# Tuning a nanobody against a tardigrade barrel domain

The target is an RlpA-like protein double-psi beta-barrel domain-containing protein from the tardigrade Hypsibius exemplaris, possibly just one domain of it.

Target sequence: MGACGKVNSDSELVAAVSTAVYGRDANPNNAAICGQCALVRHGNGKSVKVTIVDKCMACKLDDIDLSPTAFAQLAEHARGRIPVSWSIVSR

Starting nanobody: QVQLVESGGGLVQPGGSLRLSCAASRSSYRIYWMGWYRQAPGKERESVASHLIGEPPKYADSVKGRFTISRDNAKNTVYLQMNSLKPEDTAVYYCTTAYWPGNRASWGQGTQVTVSS

In silico complex, binder last:
Amino acid sequence: MGACGKVNSDSELVAAVSTAVYGRDANPNNAAICGQCALVRHGNGKSVKVTIVDKCMACKLDDIDLSPTAFAQLAEHARGRIPVSWSIVSR
Amino acid sequence: QVQLVESGGGLVQPGGSLRLSCAASRSSYRIYWMGWYRQAPGKERESVASHLIGEPPKYADSVKGRFTISRDNAKNTVYLQMNSLKPEDTAVYYCTTAYWPGNRASWGQGTQVTVSS
């Protein structure tokens, strides 16, 4: 069960954001960021659109934790943490 | 971080077999992907085999049909079975994993495989 109150799989294009970004709403299941889409770009020209469904306790303010399927669209898994930029976008 | 220790490398004749092992430390991290890379002298490191949990394994064309990646979840260990070894398989073999939280990765120190008559 993610912080947005749903169960998501690793095969979905989903992500978690920092507690600071997530925790702006008093009701975590109804947080304004839940269900919003983010466009995540890596410097190699690749991008992926993901749905925000959870919070990441270990993340810094602008970090974003990607599902494995979403990460694979940006880089090889063996790279681990990669630099990205991301912003909220329409569906 | 997840710590990785490889073993099972050595010297083998062409046509022989080796089984590499990669023991992962126990932790609260959730491993979702594992791979084997190799680096021969004077060459760039290359992917040999990988496995995203829940998907079929993937292999480099040069090793398909000869190498098999597998995992023993109870032992938290990843294996690479290498059959029909050729001199061009000579390299240092590295185990790697990716895990949460943070989309992190760890690498082992490598184990030498030498295929020579």
């Amino acid at each position: 069960m993610g912080a947005c109150g749903k169960v998501n799989s690793d095969s979905e294009l989903v992500a978690a954001v920092s507690t600071a970004v997530y925790g702006r709403d008093a009701n975590p299941n109804n947080a304004a960021i839940c269900g919003q889409c983010a466009l995540v770009r890596h410097g190699n020209g690749k991008s992926v659109k993901v749905t925000i469904v959870d919070k990441c306790m270990a993340c810094k303010l602008d970090d974003i934790d990607l599902s494995p399927t979403a990460f694979a669209q940006l880089a090889e898994h063996a790279r681990g943490r990669i630099p990205v930029s991301w912003s909220i976008v329409s569906r | 971080q997840v710590q990785l220790v490889e073993s099972g490398g050595g010297l083998v004749q062409p046509g022989g077999s080796l089984r590499l092992s990669c023991a992962a430390s126990r932790s609260s991290y959730r491993i979702y992907w594992m791979g084997w890379y190799r680096q021969a002298p004077g060459k760039e490191r290359e992917s040999v085999a990988s496995h995203l949990i829940g998907e079929p394994p993937k292999y480099a064309d040069s090793v398909k049909g000869r190498f098999t990646i597998s995992r023993d979840n109870a032992k938290n260990t990843v294996y690479l079975q290498m059959n029909s070894l050729k001199p061009e398989d000579t390299a240092v073999y590295y185990c790697t994993t990716a895990y949460w939280p943070g989309n992190r990765a760890s690498w082992g120190q490598g184990t030498q495989v030498t295929v020579s008559s």

Numbering runs sequentially along each chain, without an antibody scheme. All structures and outcomes here are model predictions rather than experimental results.

The nanobody's CDR3 loop lies across the target, with Trp100 to Asn103 reaching target residues that include Asp10, Ala58 and Asp65 to Pro68. The binder's Trp33, in CDR1, and Tyr37 and Trp107, in the framework, gather around the target's Glu76, His77 and Ala78. Each round tries one binder mutation on the running best.

## Tyr32 to Trp

Tyr32, in CDR1, rests against the target's Pro68. What does a larger aromatic do here?

Predicted binding is sharply reduced, and the model cannot place the nanobody reliably. Aromatic rings often pair well with proline, but this spot may need tyrosine's particular shape.

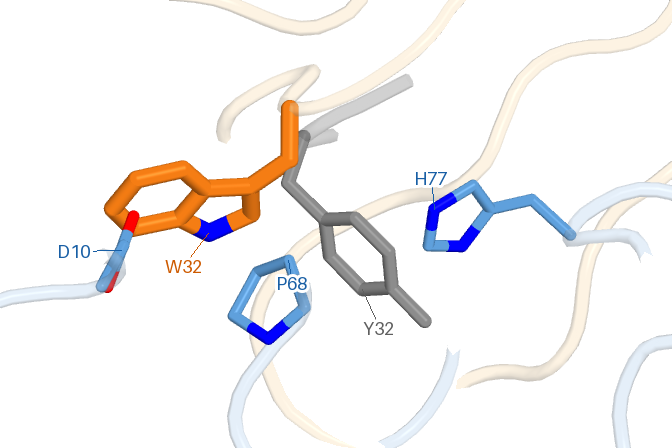
Tyr32 to Trp, laid onto the earlier pose, with the old side chain gray, the new one orange and target Asp10, Pro68 and His77 blue. The close-ups each come from a single predicted structure, whose polar contacts are dashed; the text goes by what most predictions agree on, which may be fewer bonds.

## Gly102 to Lys

Gly102, in CDR3, hydrogen-bonds through its backbone to the target's Asp65. How does a positive side chain fare near that acid?

It is predicted to weaken binding greatly, leaving no dependable pose. Lysine's charge may be unable to find a partner that repays the cost of shedding water.

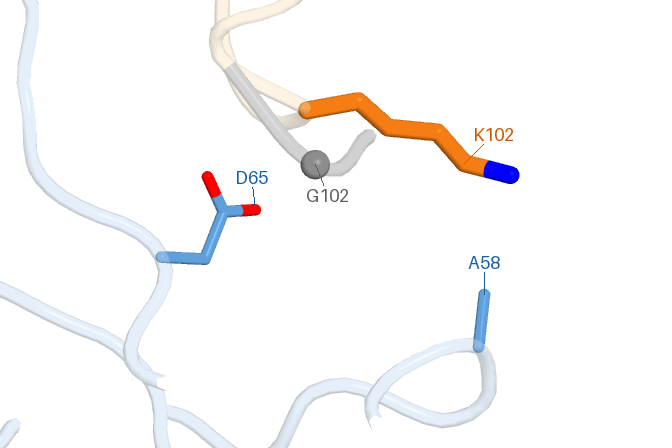
Gly102 to Lys, with target Ala58 and Asp65.

## Trp33 to Glu

Trp33 lies against the target's His77 and Ala78. What follows when an acid replaces its ring?

Predicted binding falls steeply, and the pose becomes uncertain. Glutamate probably cannot stand in for a broad, mostly nonpolar surface.

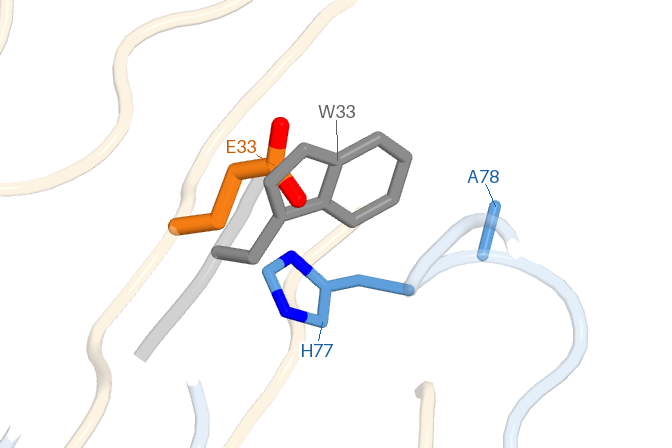
Trp33 to Glu, with target His77 and Ala78.

## Gly102 to Leu

Gly102 offers only its backbone bond to the target's Asp65. What happens with a branched, nonpolar side chain?

Predicted binding is improved, and this design becomes the running best. Leu102 keeps the bond and nestles against the target's Cys59, Asp63, Asp65 and Arg81, probably filling space that glycine leaves empty. The gain comes despite the binder's Trp100 losing its hydrogen bond to the backbone of target Leu66.

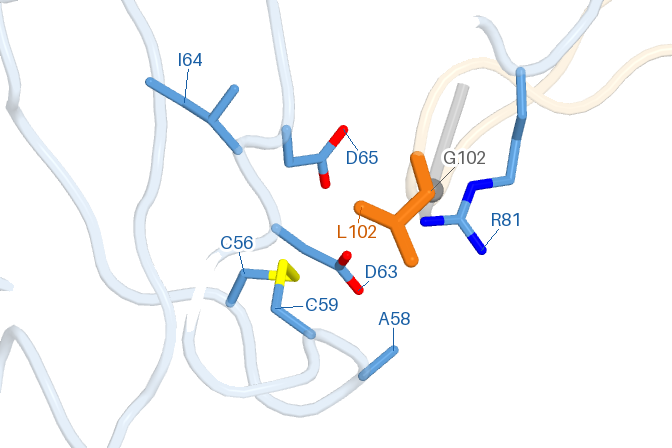
Gly102 to Leu, with target residues including Cys59, Asp63, Asp65 and Arg81.

## Thr96 to Ser

In the running best, Thr96, at the base of CDR3, touches the target's Ala78. Does its methyl group matter?

Predicted binding is essentially unchanged, and threonine stays. Serine only grazes Ala78, which suggests that this contact contributes little.

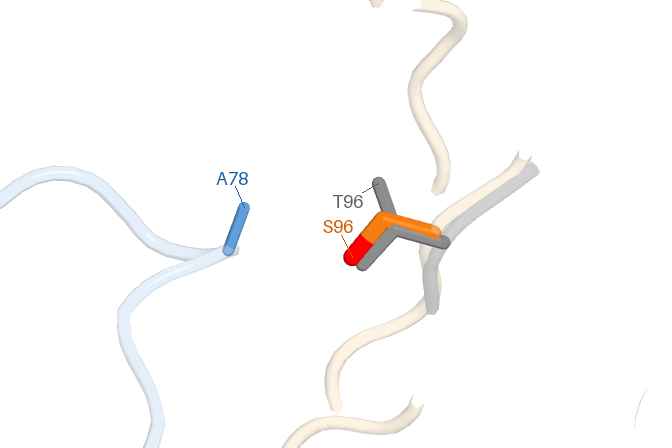
Thr96 to Ser, with target Ala78.

## Ala105 to Asp

Ala105, in CDR3, also sits against the target's Ala78. How does the site respond to a short acid?

Predicted binding is much reduced, with no trustworthy placement. The meeting of two alanines may be too close and too nonpolar for aspartate.

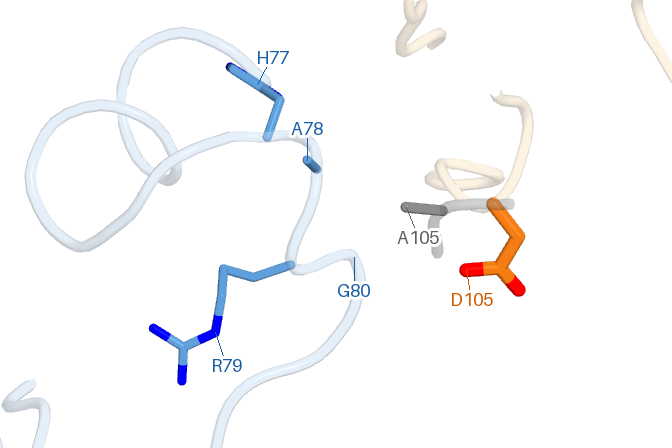
Ala105 to Asp, with target His77 through Gly80.

## Leu102 to Tyr

Leu102 sits among the target's Cys59, Asp63, Asp65 and Arg81. What does an aromatic ring make of this space?

The mutation is predicted to weaken binding severely, and no convincing pose emerges. A recess that suits leucine may be too small for a long, rigid ring.

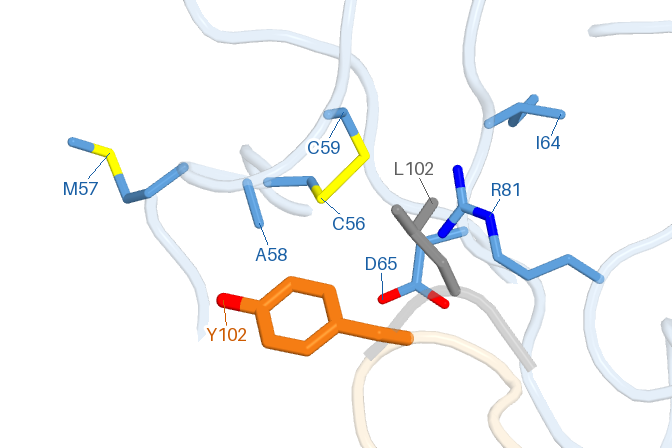
Leu102 to Tyr, with target residues including Cys59, Asp65 and Arg81.

## Asn103 to Trp

Asn103, in CDR3, hydrogen-bonds to the backbone of target Leu66, touches Phe71 and pairs backbone to backbone with Arg81. What comes of putting tryptophan beside that phenylalanine?

Predicted binding drops heavily, and the model loses confidence in the complex. Tryptophan probably crowds the site and cannot reproduce the small amide's hydrogen bond.

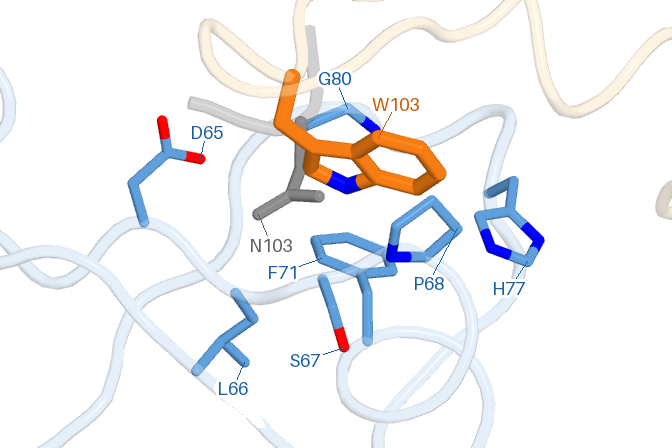
Asn103 to Trp, with target residues including Leu66, Phe71 and His77.

## Pro101 to Thr

Pro101, in CDR3, leans on the target's Ala58. How does a more flexible, polar residue compare?

Predicted binding is far weaker, with the pose in doubt. The modest contact hardly explains this, so proline may also be holding the loop in shape.

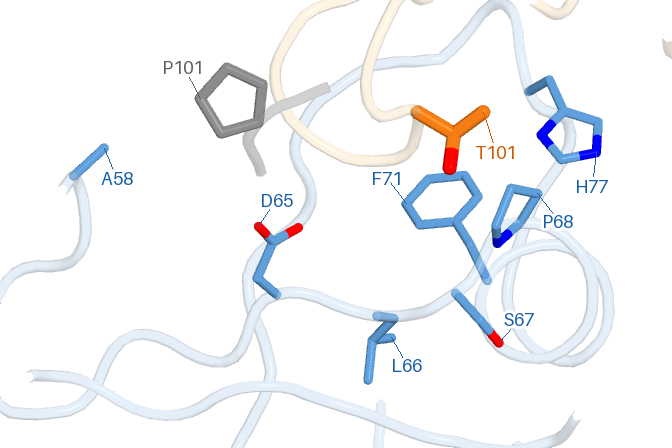
Pro101 to Thr, laid onto the earlier pose, with target residues including Ala58 and Asp65 through Pro68.

## Tyr32 to Met

Tyr32 meets the target's Pro68 with a rigid ring. What is the effect of a pliable, nonpolar chain?

Methionine is predicted to weaken binding greatly, and the nanobody has no reliable position. Taken with the tryptophan result, this suggests that neither greasiness nor aromaticity alone substitutes for tyrosine.

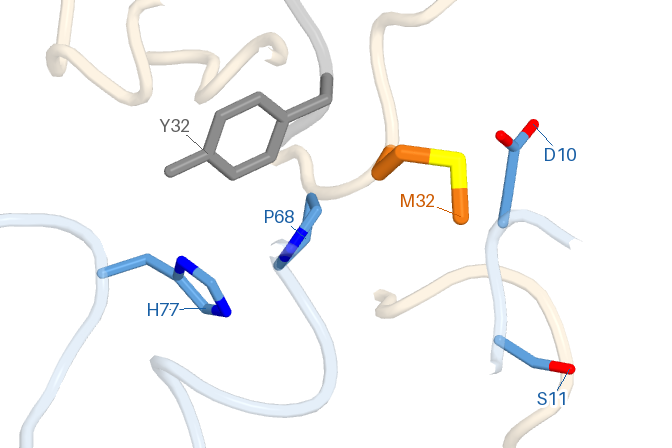
Tyr32 to Met, with target Asp10, Ser11, Pro68 and His77.

## Leu102 to Val

Leu102 reaches the target's Cys59, Asp63, Asp65 and Arg81. What changes if it is one carbon shorter?

Predicted binding is reduced, so leucine stays. Val102 keeps the backbone bond to Asp65 and touches Ala58 and Cys59, but no longer reaches Asp63 or Arg81. Nearby contacts shift too: the binder's Trp100 trades Asp65 and Leu66 for Asp10, and its Arg104 stops leaning on Arg81. Valine likely underfills the recess.

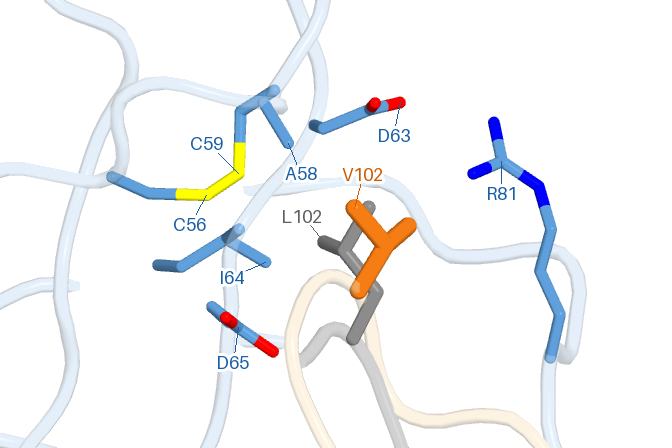
Leu102 to Val, with target residues including Ala58, Cys59, Asp63 and Arg81.

## Trp33 to Tyr

Trp33 spans the target's His77 and Ala78. How does a smaller aromatic serve?

The swap is predicted to weaken binding. Tyr33 keeps His77 but loses Ala78, and new contacts from the binder's Tyr32 and Leu52 to His77 do not compensate. The breadth of tryptophan's double ring seems to matter.

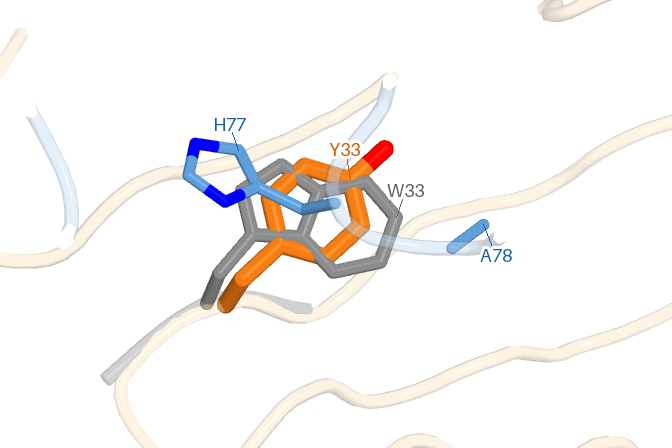
Trp33 to Tyr, with target His77 and Ala78.

## Trp100 to Tyr

In the running best, Trp100 of CDR3 lies along the target's Asp65, Leu66, Ser67 and Pro68. What does the same swap do here?

It is predicted to strengthen binding, and Tyr100 joins Leu102 in the running best. Tyrosine gives up Leu66 and Ser67, stays against Asp65 and Pro68, and hydrogen-bonds to the target's Asp10. A hydroxyl well placed for that carboxylate plausibly outweighs the lost surface.

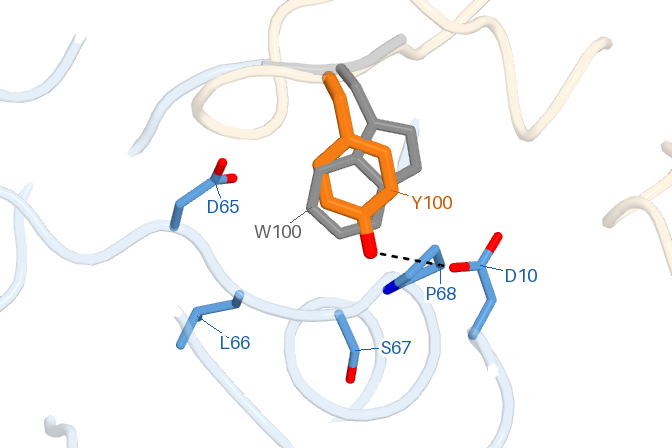
Trp100 to Tyr, with target Asp10 and Asp65 through Pro68.

## Ala105 to Glu

Ala105 touches the target's Ala78, next in sequence to Arg79. How does an acid with a longer reach behave?

Predicted binding is again far lower, and the placement is unreliable. Extra length does not rescue the acid, consistent with a cramped, nonpolar contact.

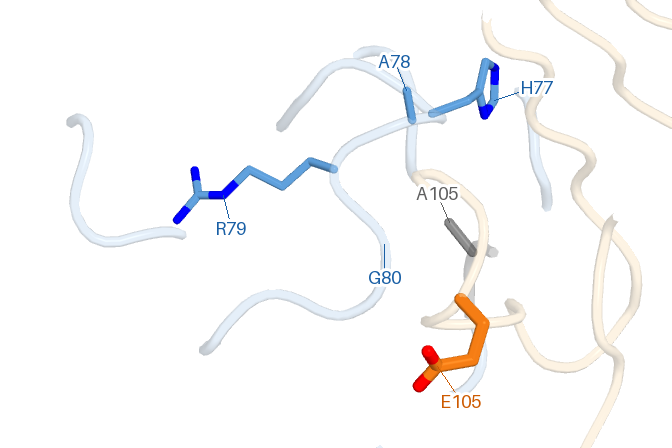
Ala105 to Glu, laid onto the earlier pose, with target His77 through Gly80.

## Trp33 to Met

Trp33 covers the target's His77 and Ala78 with a flat face. What happens when methionine takes its place?

Predicted binding is reduced. Met33 still touches both residues, while the binder's Tyr32 and Leu52 pick up His77 and its Thr96 picks up Ala78. These contacts don't explain the loss, though a thin, flexible chain may cover the patch less fully.

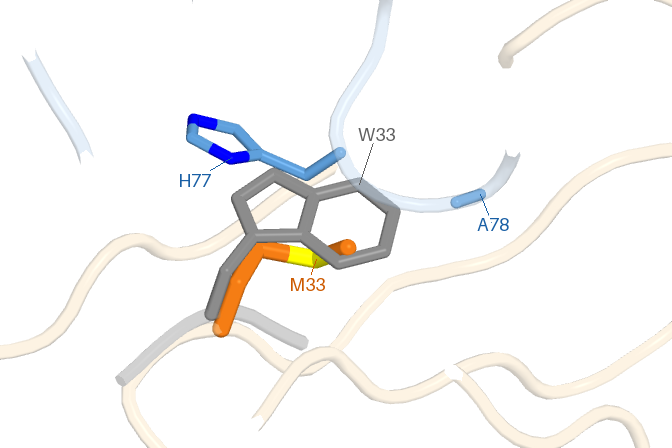
Trp33 to Met, with target His77 and Ala78.

## Ala105 to Pro

Ala105 presents a methyl group to the target's Ala78. How does a compact, uncharged ring do?

Proline is predicted to weaken binding markedly, with no credible pose. Charge therefore cannot be the whole story at this position. Proline adds bulk, removes a backbone NH and restricts the loop, any of which could spoil a close fit.

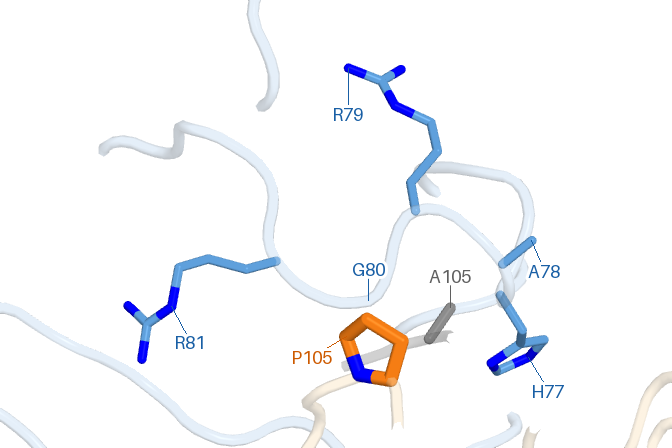
Ala105 to Pro, with target His77 through Arg81.

## The resulting design

The best design overall carries Gly102 to Leu and Trp100 to Tyr. Its predicted binding is greatly improved over the start, and its interface is modelled with confidence. In that model, the binder's unmutated Arg30 also forms a salt bridge with the target's Asp10.

Final nanobody: QVQLVESGGGLVQPGGSLRLSCAASRSSYRIYWMGWYRQAPGKERESVASHLIGEPPKYADSVKGRFTISRDNAKNTVYLQMNSLKPEDTAVYYCTTAYYPLNRASWGQGTQVTVSS

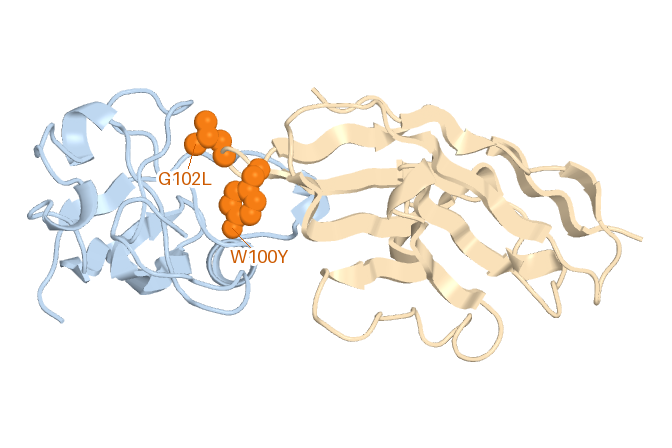
The whole final complex, target pale blue and binder pale orange, with the side chains that differ from the start as orange spheres.

## What this target wants

The predictions favor a CDR3 closely fitted to the surface around the target's Asp65. Binder position 100 does best with tyrosine, which reaches the target's Asp10 while resting on Pro68. Position 102 favors a medium-sized nonpolar side chain, leucine, between the target's Cys59, Asp63, Asp65 and Arg81. Pro101 and Asn103 appear worth keeping for loop shape and hydrogen bonds to the target's backbone, though each faces only one alternative here.

Elsewhere, the predictions favor the binder's Tyr32 against target Pro68, the broad ring of Trp33 over His77 and Ala78, and little Ala105 against Ala78. Position 96 accepts threonine or serine. Framework Tyr37 and Trp107 also flank Ala78 and make hydrogen bonds, but their importance is untested.

The predictions disfavor lysine, tyrosine or the shorter valine at 102, acids or proline at 105, tryptophan at 103, tryptophan or methionine at 32, and smaller side chains at 33, especially an acid.